# Mutations at the interface of a nanobody and a fungal oxidoreductase

Target, an oxidoreductase from leotiomyceta (possibly a single domain): MLKNTDAEYPPTLIFTSATAALKGSANCASFATGKFAMRALAQSLAREFGPKGIHVNHAIIDGVIDIERTAHYKFDHPEAKIKPEAIADAYWYLHTQPRTCFTNEIDMRPAVEKW

Starting nanobody: DVQLVESGGGLVQAGGSLRLSCAASGFENYVYYNYWGRQAPGKGREWVSGIGASTGNTAYASSVKGRFTISRDNAKNTLYLQMNNLKPEDTALYYCVKLIIDLEEVVVLSPDNAYWGQGTQVTVSS

Folding the sequences together gives this model.
């Protein structure tokens, strides 16, 4: 049913992660272990807090985000970087989902990304 | 220095219309989501309407859907809320809100992690 209008959307907790959370890497075992732990934590918290209306999500951002900090990365294709506004739109979508359909994990990449 | 300034509130009879404006400055280095919130006397804060950062997709609370329209003018850094067919239950202090999307490892989307204006009062008489 429709949300009660006397309350704002409850908090949404998003664990922002990279591809390493989906598979391990021999030469990056310590980094990969940390990202697998983050994915497991997100799943555990989603199971604990979802019934209380708190949306917990694991968001995989696998690509360079087009922000000032990454300006030095150069790519041949004009669409090789992820626009931060697109991530913001996706996060807002997660935040406004009804309790009957929480998204637990989302994977975001540039369309031209080979992975 | 960030600044959010709401305007356009006032006293109006039921069935009337108002248009709220929110002028923003200082947010050039932020990624954010824009929305309108409100707080009626003695009640908690309520999300009213929001608009997407990239797509411009709009969303509305069920209590205002079909009556309110959110829009923005990016050239003027201004967010709008057109409120039609106002009802006494719409009486509230209306806030312009920017929810910061701070692409850290853990992102908390809640009103406590947002910038709020000082609000503009809307009073709807019967």
């Amino acid at each position: 049913m429709l949300k009660n209008t006397d309350a704002e959307y409850p908090p949404t907790l998003i664990f922002t992660s990279a591809t390493a959370a989906l598979k391990g890497s021999a030469n990056c075992a310590s980094f990969a272990t940390g990202k697998f732990a983050m994915r497991a934590l997100a799943q555990s918290l989603a199971r604990e807090f979802g019934p209380k209306g708190i949306h917990v999500n694991h968001a995989i951002i696998d690509g360079v985000i087009d922000i000032e900090r990454t300006a030095h990365y150069k790519f041949d294709h004009p669409e090789a970087k992820i626009k931060p506004e697109a991530i913001a739109d996706a996060y807002w979508y997660l935040h406004t989902q009804p309790r009957t359909c929480f998204t637990n994990e989302i994977d975001m990449r540039p369309a031209v990304e080979k992975w | 220095d960030v600044q959010l300034v709401e305007s356009g509130g006032g006293l109006v009879q039921a069935g009337g219309s108002l248009r709220l404006s929110c002028a923003a400055s200082g947010f050039e280095n932020y990624v954010y989501y824009n929305y309108w919130g409100r707080q009626a006397p003695g009640k908690g804060r309520e999300w009213v309407s929001g608009i997407g950062a990239s797509t411009g997709n709009t969303a509305y609370a069920s209590s205002v859907k079909g009556r309110f329209t959110i829009s923005r003018d990016n050239a003027k850094n201004t967010l709008y809320l057109q409120m039609n067919n106002l009802k006494p239950e719409d009486t509230a202090l209306y806030y312009c809100v920017k929810l910061i999307i701070d692409l850290e490892e853990v992102v908390v989307l809640s009103p406590d992690n947002a910038y709020w204006g000082q609000g503009t009062q809307v009073t709807v008489s019967s």

The site combines a target strand, Thr12 to Thr16, with a helical face running from Pro84 to His95. The binder's CDR3 pairs with the strand through backbone hydrogen bonds and sets nonpolar side chains against the helix. CDR1 meets target Pro84 and Trp92, while CDR2 lies over Glu85 and Asp89. Residues are numbered sequentially along each chain, without an antibody numbering scheme.

All structures and outcomes here come from computational prediction, not from an assay. Each variant is built on, and compared with, the baseline, meaning the best design up to that point.

## The CDR3 strand and its surroundings

E105D/L109K is predicted to be strongly affinity-reducing. In the baseline, binder Glu105 forms a salt bridge with target Lys35, and binder Leu109 rests against Thr12, Ile14, Tyr91 and His95. The variant cannot be placed reliably, so its contacts are unknown. A charged lysine seems ill suited to this largely nonpolar patch, but the shortened acid at 105 may contribute.

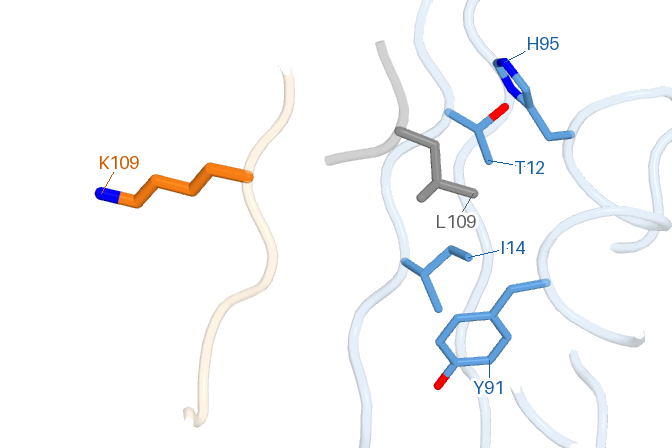
L109K, laid onto the earlier design's pose near target Thr12, Ile14, Tyr91 and His95, with the old side chain gray, the new one orange and target residues blue. The close-ups each come from a single predicted structure, whose polar contacts are dashed; a bond that most other predictions lack is treated as absent in the text.

Versus the baseline, L99I/S110G is predicted to bind worse. Binder Leu99 normally touches target Trp92, and Ser110 touches target Pro11. Isoleucine branches closer to the backbone and glycine removes a side chain, so either could loosen the fit. With no dependable model of the complex, the cause stays open.

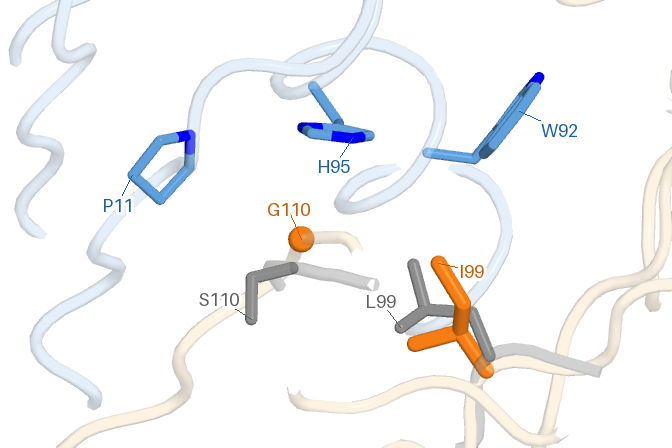
S110G and L99I with target Pro11, Trp92 and His95.

In the E105G variant, predicted recognition of the target is far better. Binder residue 105 gives up its salt bridge to target Lys35 and its contact with Met38, but keeps its backbone pairing with Thr16 and adds a further backbone hydrogen bond to that residue. Glycine's flexibility plausibly lets the loop settle against the strand, which seems to be worth more than the charge pair. E105G enters the baseline.

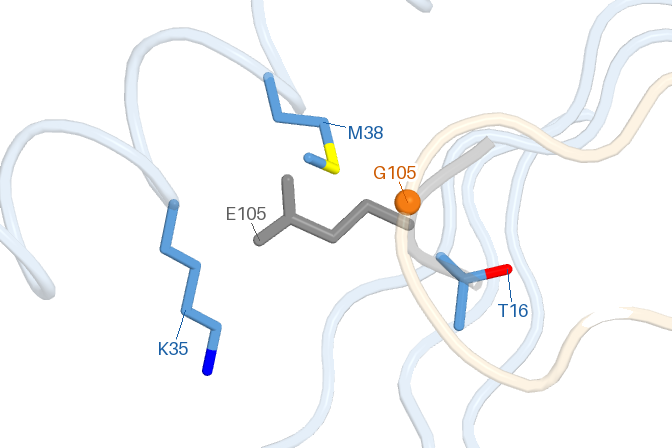
E105G with target Thr16, Lys35 and Met38.

Modelled binding after V106I/L109Y is much weaker. The baseline has binder Val106 against target Phe15 and Leu109 between the strand and the helix, but the variant yields no trustworthy arrangement. Tyrosine may be too long and rigid for the leucine's place, although this pair does not separate it from the smaller change at 106.

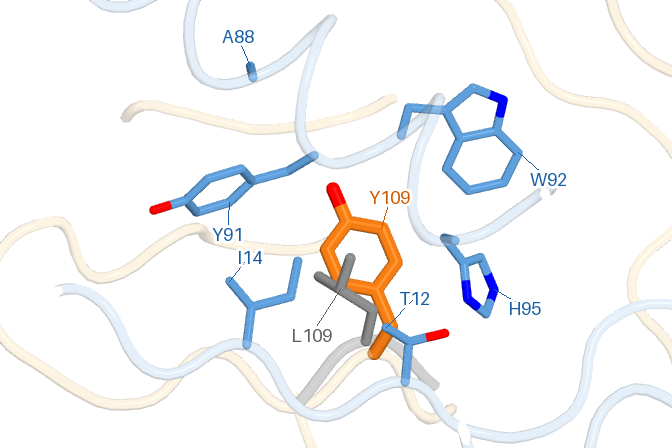
L109Y with target Thr12, Ile14, Ala88, Tyr91, Trp92 and His95.

The prediction for T55K/L109H is a large loss of affinity. Binder Lys55 keeps the backbone hydrogen bond that threonine makes to target Asp89. Binder His109 still pairs with target Thr12 and adds a hydrogen bond to His95, but no longer reaches Ile14 or Tyr91. The nanobody shifts, forming new contacts through CDR2 while losing the hydrogen bond from its Tyr33 to target Trp92 and the salt bridge from its Arg45 to target Glu8. The new polar contacts apparently do not compensate, though neither mutation is tested alone.

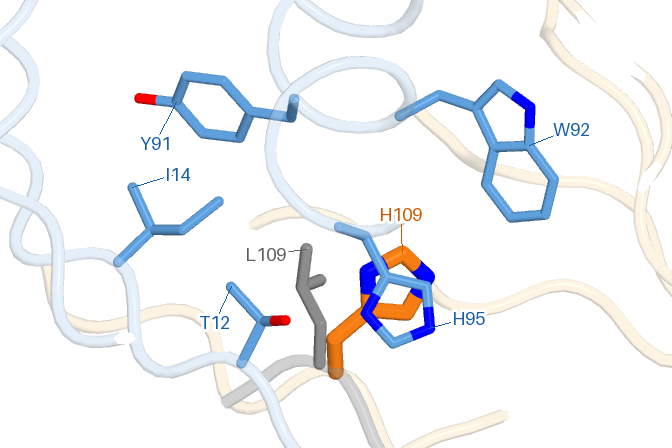
L109H with target Thr12, Ile14, Tyr91, Trp92 and His95.

## The helical face from Lys83 to Trp92

Y33F/I101V is expected to bind far worse than the baseline. Without the hydroxyl, binder Phe33 cannot hydrogen-bond to target Trp92, although its ring touches Ala88, Tyr91 and Trp92. The shorter binder Val101 keeps target Tyr91 but loses Ala88. The binder also repositions, and its Tyr35 leaves target Trp92. Both mutations trim groups that meet the helix, which may unsettle the fit.

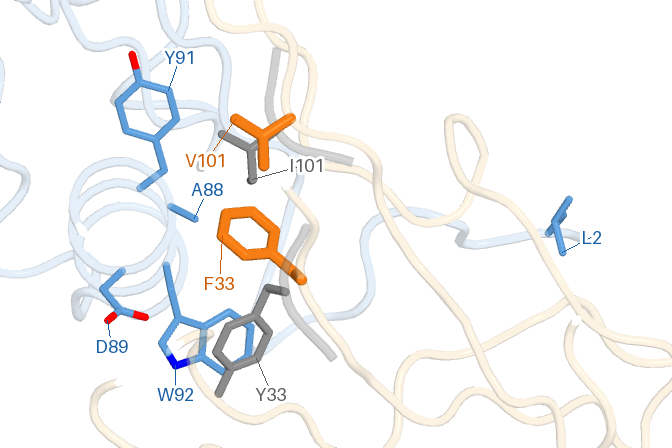
Y33F and I101V with target Ala88, Asp89, Tyr91 and Trp92.

With I101V alone, computed recognition is poorer. Binder Val101 touches target Ala88 and Tyr91, as isoleucine does, yet binder Tyr33 loses its hydrogen bond to target Trp92 and binder Tyr35 loses contact with that ring. Isoleucine's extra carbon may help seat the neighboring residues. The loss is smaller than for Y33F/I101V, suggesting that Y33F carries a cost of its own in that pair.

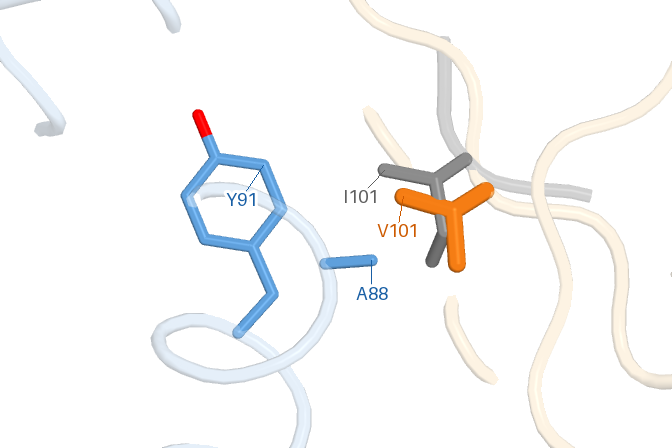
I101V with target Ala88 and Tyr91.

Binding after S54Y/V106I is predicted to be stronger. Binder Tyr54 retains serine's contact with target Glu85 and its backbone hydrogen bond to Asp89, and extends over Lys83 and Ala86. Binder Ile106 meets target Phe15 just as valine does, while binder Pro111 leaves target Glu8. An aromatic ring can lie along the aliphatic parts of lysine and glutamate, making the wider coverage a plausible reason, but the gain belongs to the pair. Both mutations are carried forward.

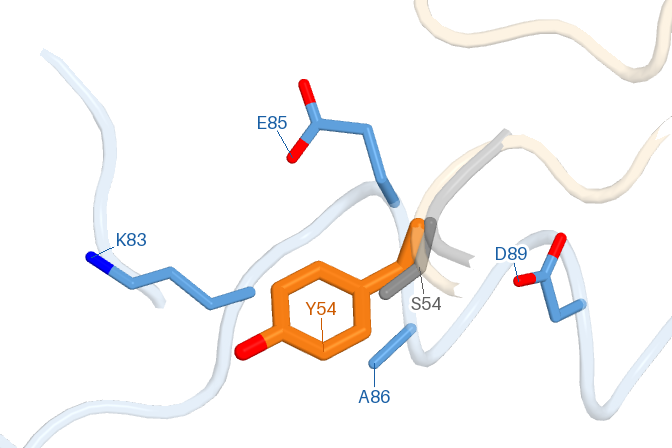
S54Y with target Lys83, Glu85, Ala86 and Asp89.

Y35W is predicted to reduce affinity sharply. Tryptophan at binder position 35 touches target Trp92, as tyrosine does, while binder Arg45 loses its packing and salt bridge with target Glu8. The larger ring may crowd this edge of the interface, but the contacts do little to explain the size of the effect.

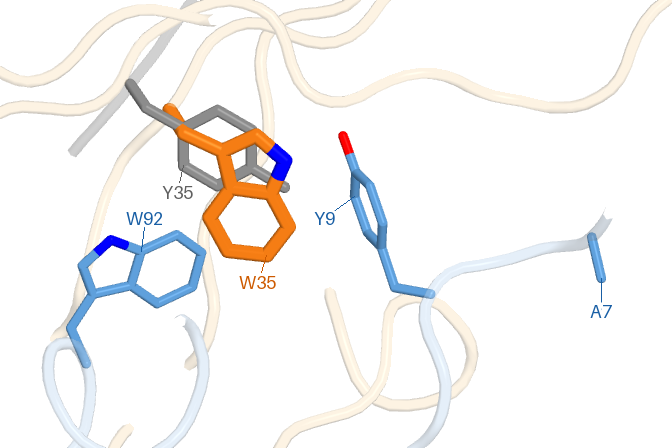
Y35W with target Ala7, Tyr9 and Trp92.

Relative to the baseline, I101L binds far worse in the model. Binder Leu101 keeps target Ala88 but loses Tyr91, and binder Val107 also comes away from Tyr91. A new contact between binder Trp47 and target Tyr9 does not offset this. Leucine is the same size as isoleucine and valine shares its branching, yet both fare worse, so this position appears to need isoleucine's length and shape together.

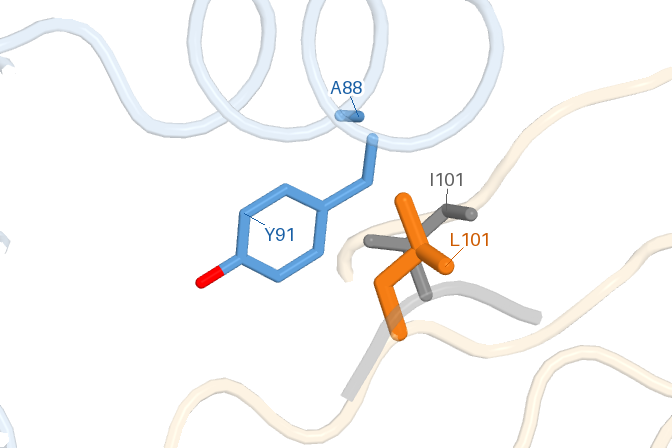
I101L with target Ala88 and Tyr91.

## Contacts spanning the helix and the strand

In the T55A/L109Q variant, predicted recognition is much poorer, and the complex is too uncertain to read contacts from. Binder Thr55 bonds to target Asp89 through its backbone, which alanine could in principle also do. Glutamine at binder position 109 brings a polar amide to the patch around target Ile14 and Tyr91. That makes L109Q the likelier cause on chemical grounds, without isolating it.

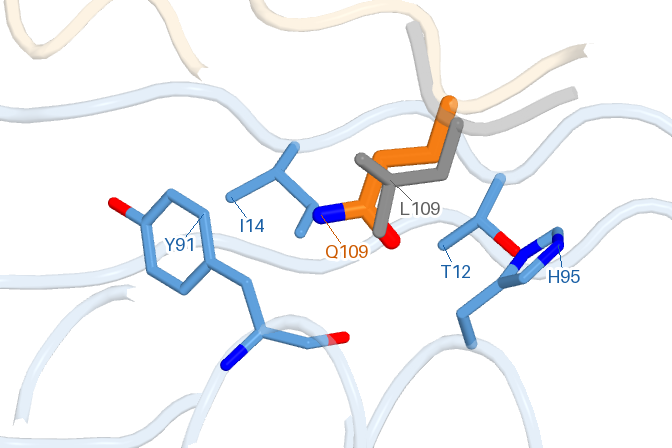
L109Q with target Thr12, Ile14, Tyr91 and His95.

Computed binding after Y33W/I106M is far weaker. Binder Trp33 still lies against target Trp92 but hydrogen-bonds to Asp89 instead, and binder Met106 stays on target Phe15. Nearby, binder Gly105 loses its additional hydrogen bond to target Thr16, and binder Val107 leaves target Tyr91. Both the helix and the strand contacts are thus disturbed, and either mutation could be responsible.

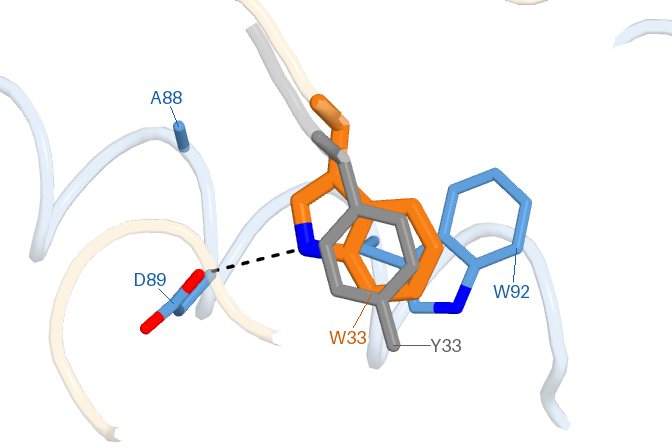
Y33W with target Ala88, Asp89 and Trp92.

G52H/I106W is modelled as affinity-reducing. Binder Gly52 only grazes target Asp89, whereas histidine presses against Asp89 and Trp92. Binder Trp106 covers target Leu13 as well as Phe15. In exchange, binder Tyr35, Val108 and Gly105 lose, respectively, the Trp92 contact, the Leu13 contact and the additional Thr16 hydrogen bond. The bulkier side chains seem to gain their contacts at their neighbors' expense.

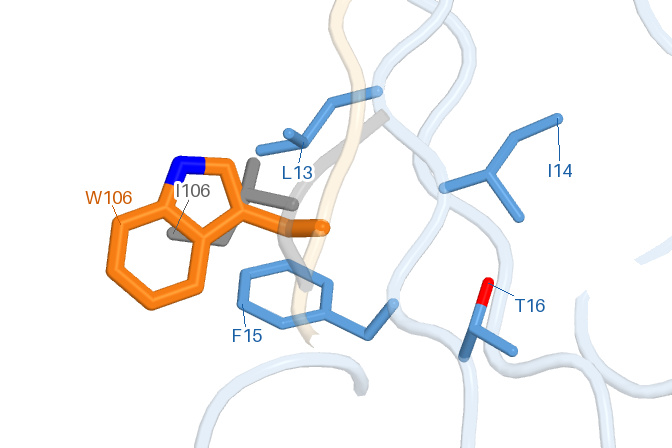
I106W with target Leu13, Ile14, Phe15 and Thr16.

Versus the baseline, Y54I is predicted to bind far worse. Binder Ile54 keeps target Glu85, Ala86 and the backbone hydrogen bond to Asp89, but falls short of Lys83. The binder moves on the target, and its Arg45 parts from target Glu8. This single mutation shows that tyrosine is preferred over isoleucine here, perhaps because a long, flat ring covers the start of the helix better than a branched chain.

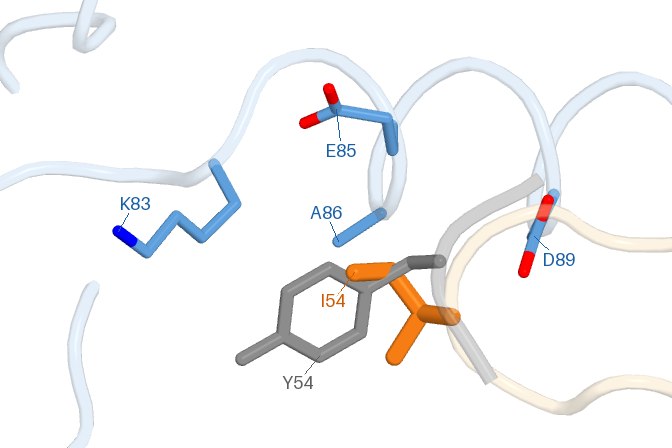
Y54I with target Lys83, Glu85, Ala86 and Asp89.

In the D102F/V107T variant, modelled recognition is better. Binder Asp102 only brushes target Tyr91, and phenylalanine makes similarly marginal contact with Tyr91 and Thr16. Binder Thr107 preserves the backbone pairing with target Ile14 but gives up valine's packing against Tyr91. Binder Leu103 gains target Ile67, while the salt bridges from binder Arg45 to target Glu8 and from binder Glu104 to target Arg69 disappear. These contacts offer no clear explanation, though removing a charge at 102 might help the loop settle. Both mutations join the baseline.

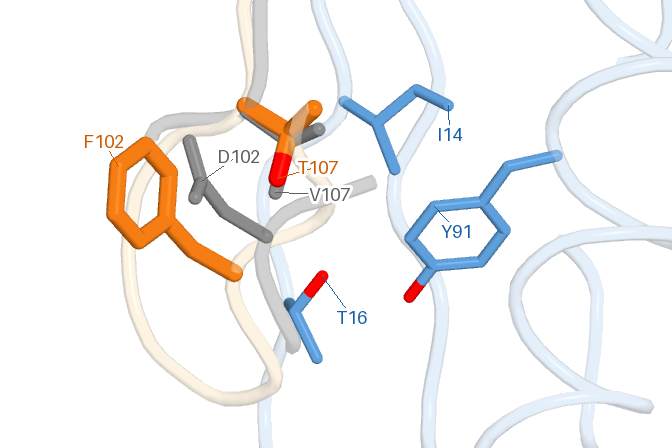
V107T and D102F with target Ile14, Thr16 and Tyr91.

Binding after Y54D/L109F is expected to be much weaker. Binder Asp54 keeps all of tyrosine's partners and adds a salt bridge to target Lys83. Binder Phe109 retains the backbone pairing with target Thr12 and its contacts with Tyr91 and His95, trading packing on Thr12 for Ile14 and Trp92. The contacts alone do not account for the loss. Aspartate may be unfavorable near the acidic target Glu85 and Asp89, or the phenyl ring may fit poorly.

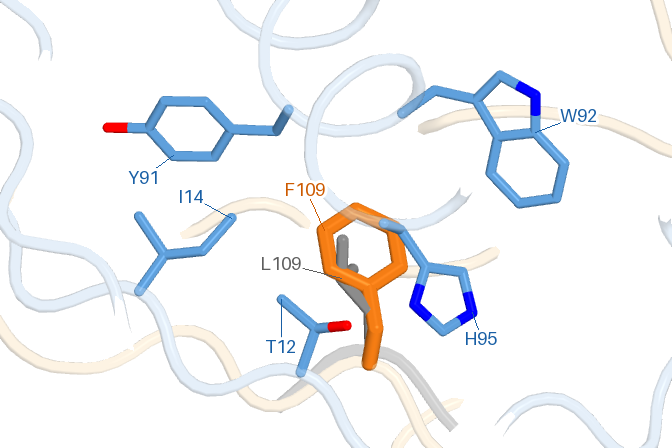
L109F with target Thr12, Ile14, Tyr91, Trp92 and His95.

Y54V/L109Q is predicted to be strongly affinity-reducing. Binder Val54 touches target Glu85 and Asp89 but loses Lys83 and Ala86. Binder Gln109 still pairs with the backbone of target Thr12, yet packs only against His95. The nanobody is displaced and its Asn29 finds target Glu68, while its Tyr33 hydrogen bond and Leu99 contact to target Trp92 are lost. Reduced coverage at both ends of the helix plausibly underlies the result.

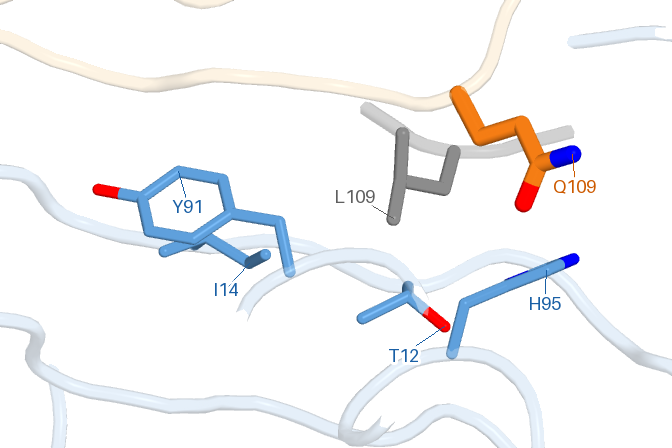
L109Q with target Thr12, Ile14, Tyr91 and His95.

## The resulting interface

The best design overall carries S54Y/D102F/E105G/V106I/V107T. Its interface is modelled with confidence, and it is predicted to bind far better than the starting nanobody.

Final sequence: DVQLVESGGGLVQAGGSLRLSCAASGFENYVYYNYWGRQAPGKGREWVSGIGAYTGNTAYASSVKGRFTISRDNAKNTLYLQMNNLKPEDTALYYCVKLIIFLEGITVLSPDNAYWGQGTQVTVSS

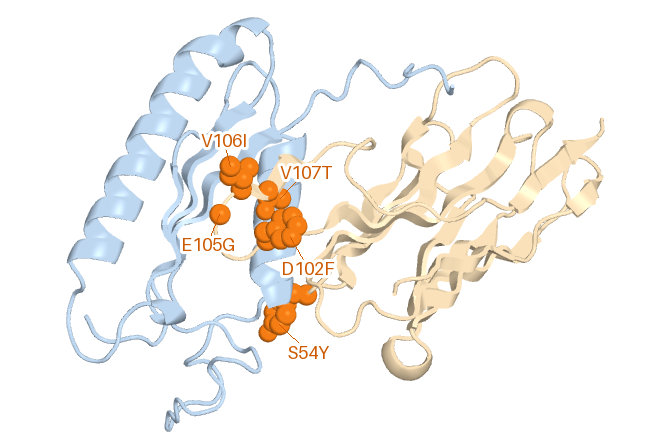
The final complex, with the target pale blue, the binder pale orange and the side chains that differ from the start as orange spheres.

Along the target strand, the predictions favor a CDR3 whose residues 105, 107 and 109 pair with the backbone of Thr16, Ile14 and Thr12. Glycine is preferred to glutamate at binder position 105. Isoleucine at 106 serves against target Phe15, while Phe102 and Thr107 are supported only as a pair. Leucine is the safest choice at 109: every charged, polar or aromatic replacement fares far worse, though always alongside another mutation.

On the helix, the predictions favor binder Ile101 against target Ala88 and Tyr91, and binder Tyr54 across Lys83, Glu85 and Ala86. They also support keeping binder Tyr33 and Leu99 at target Trp92, binder Leu103 among target Ile65, Ile67 and Ile87, and the CDR2 backbone hydrogen bonds to target Asp89.

The clearest mutations to avoid are valine or leucine at binder position 101, isoleucine at 54 and tryptophan at 35. Added bulk or a new salt bridge is no guarantee of improvement, since the predictions for this target appear to favor well-matched side-chain shape and intact backbone pairing over charge pairs at the rim.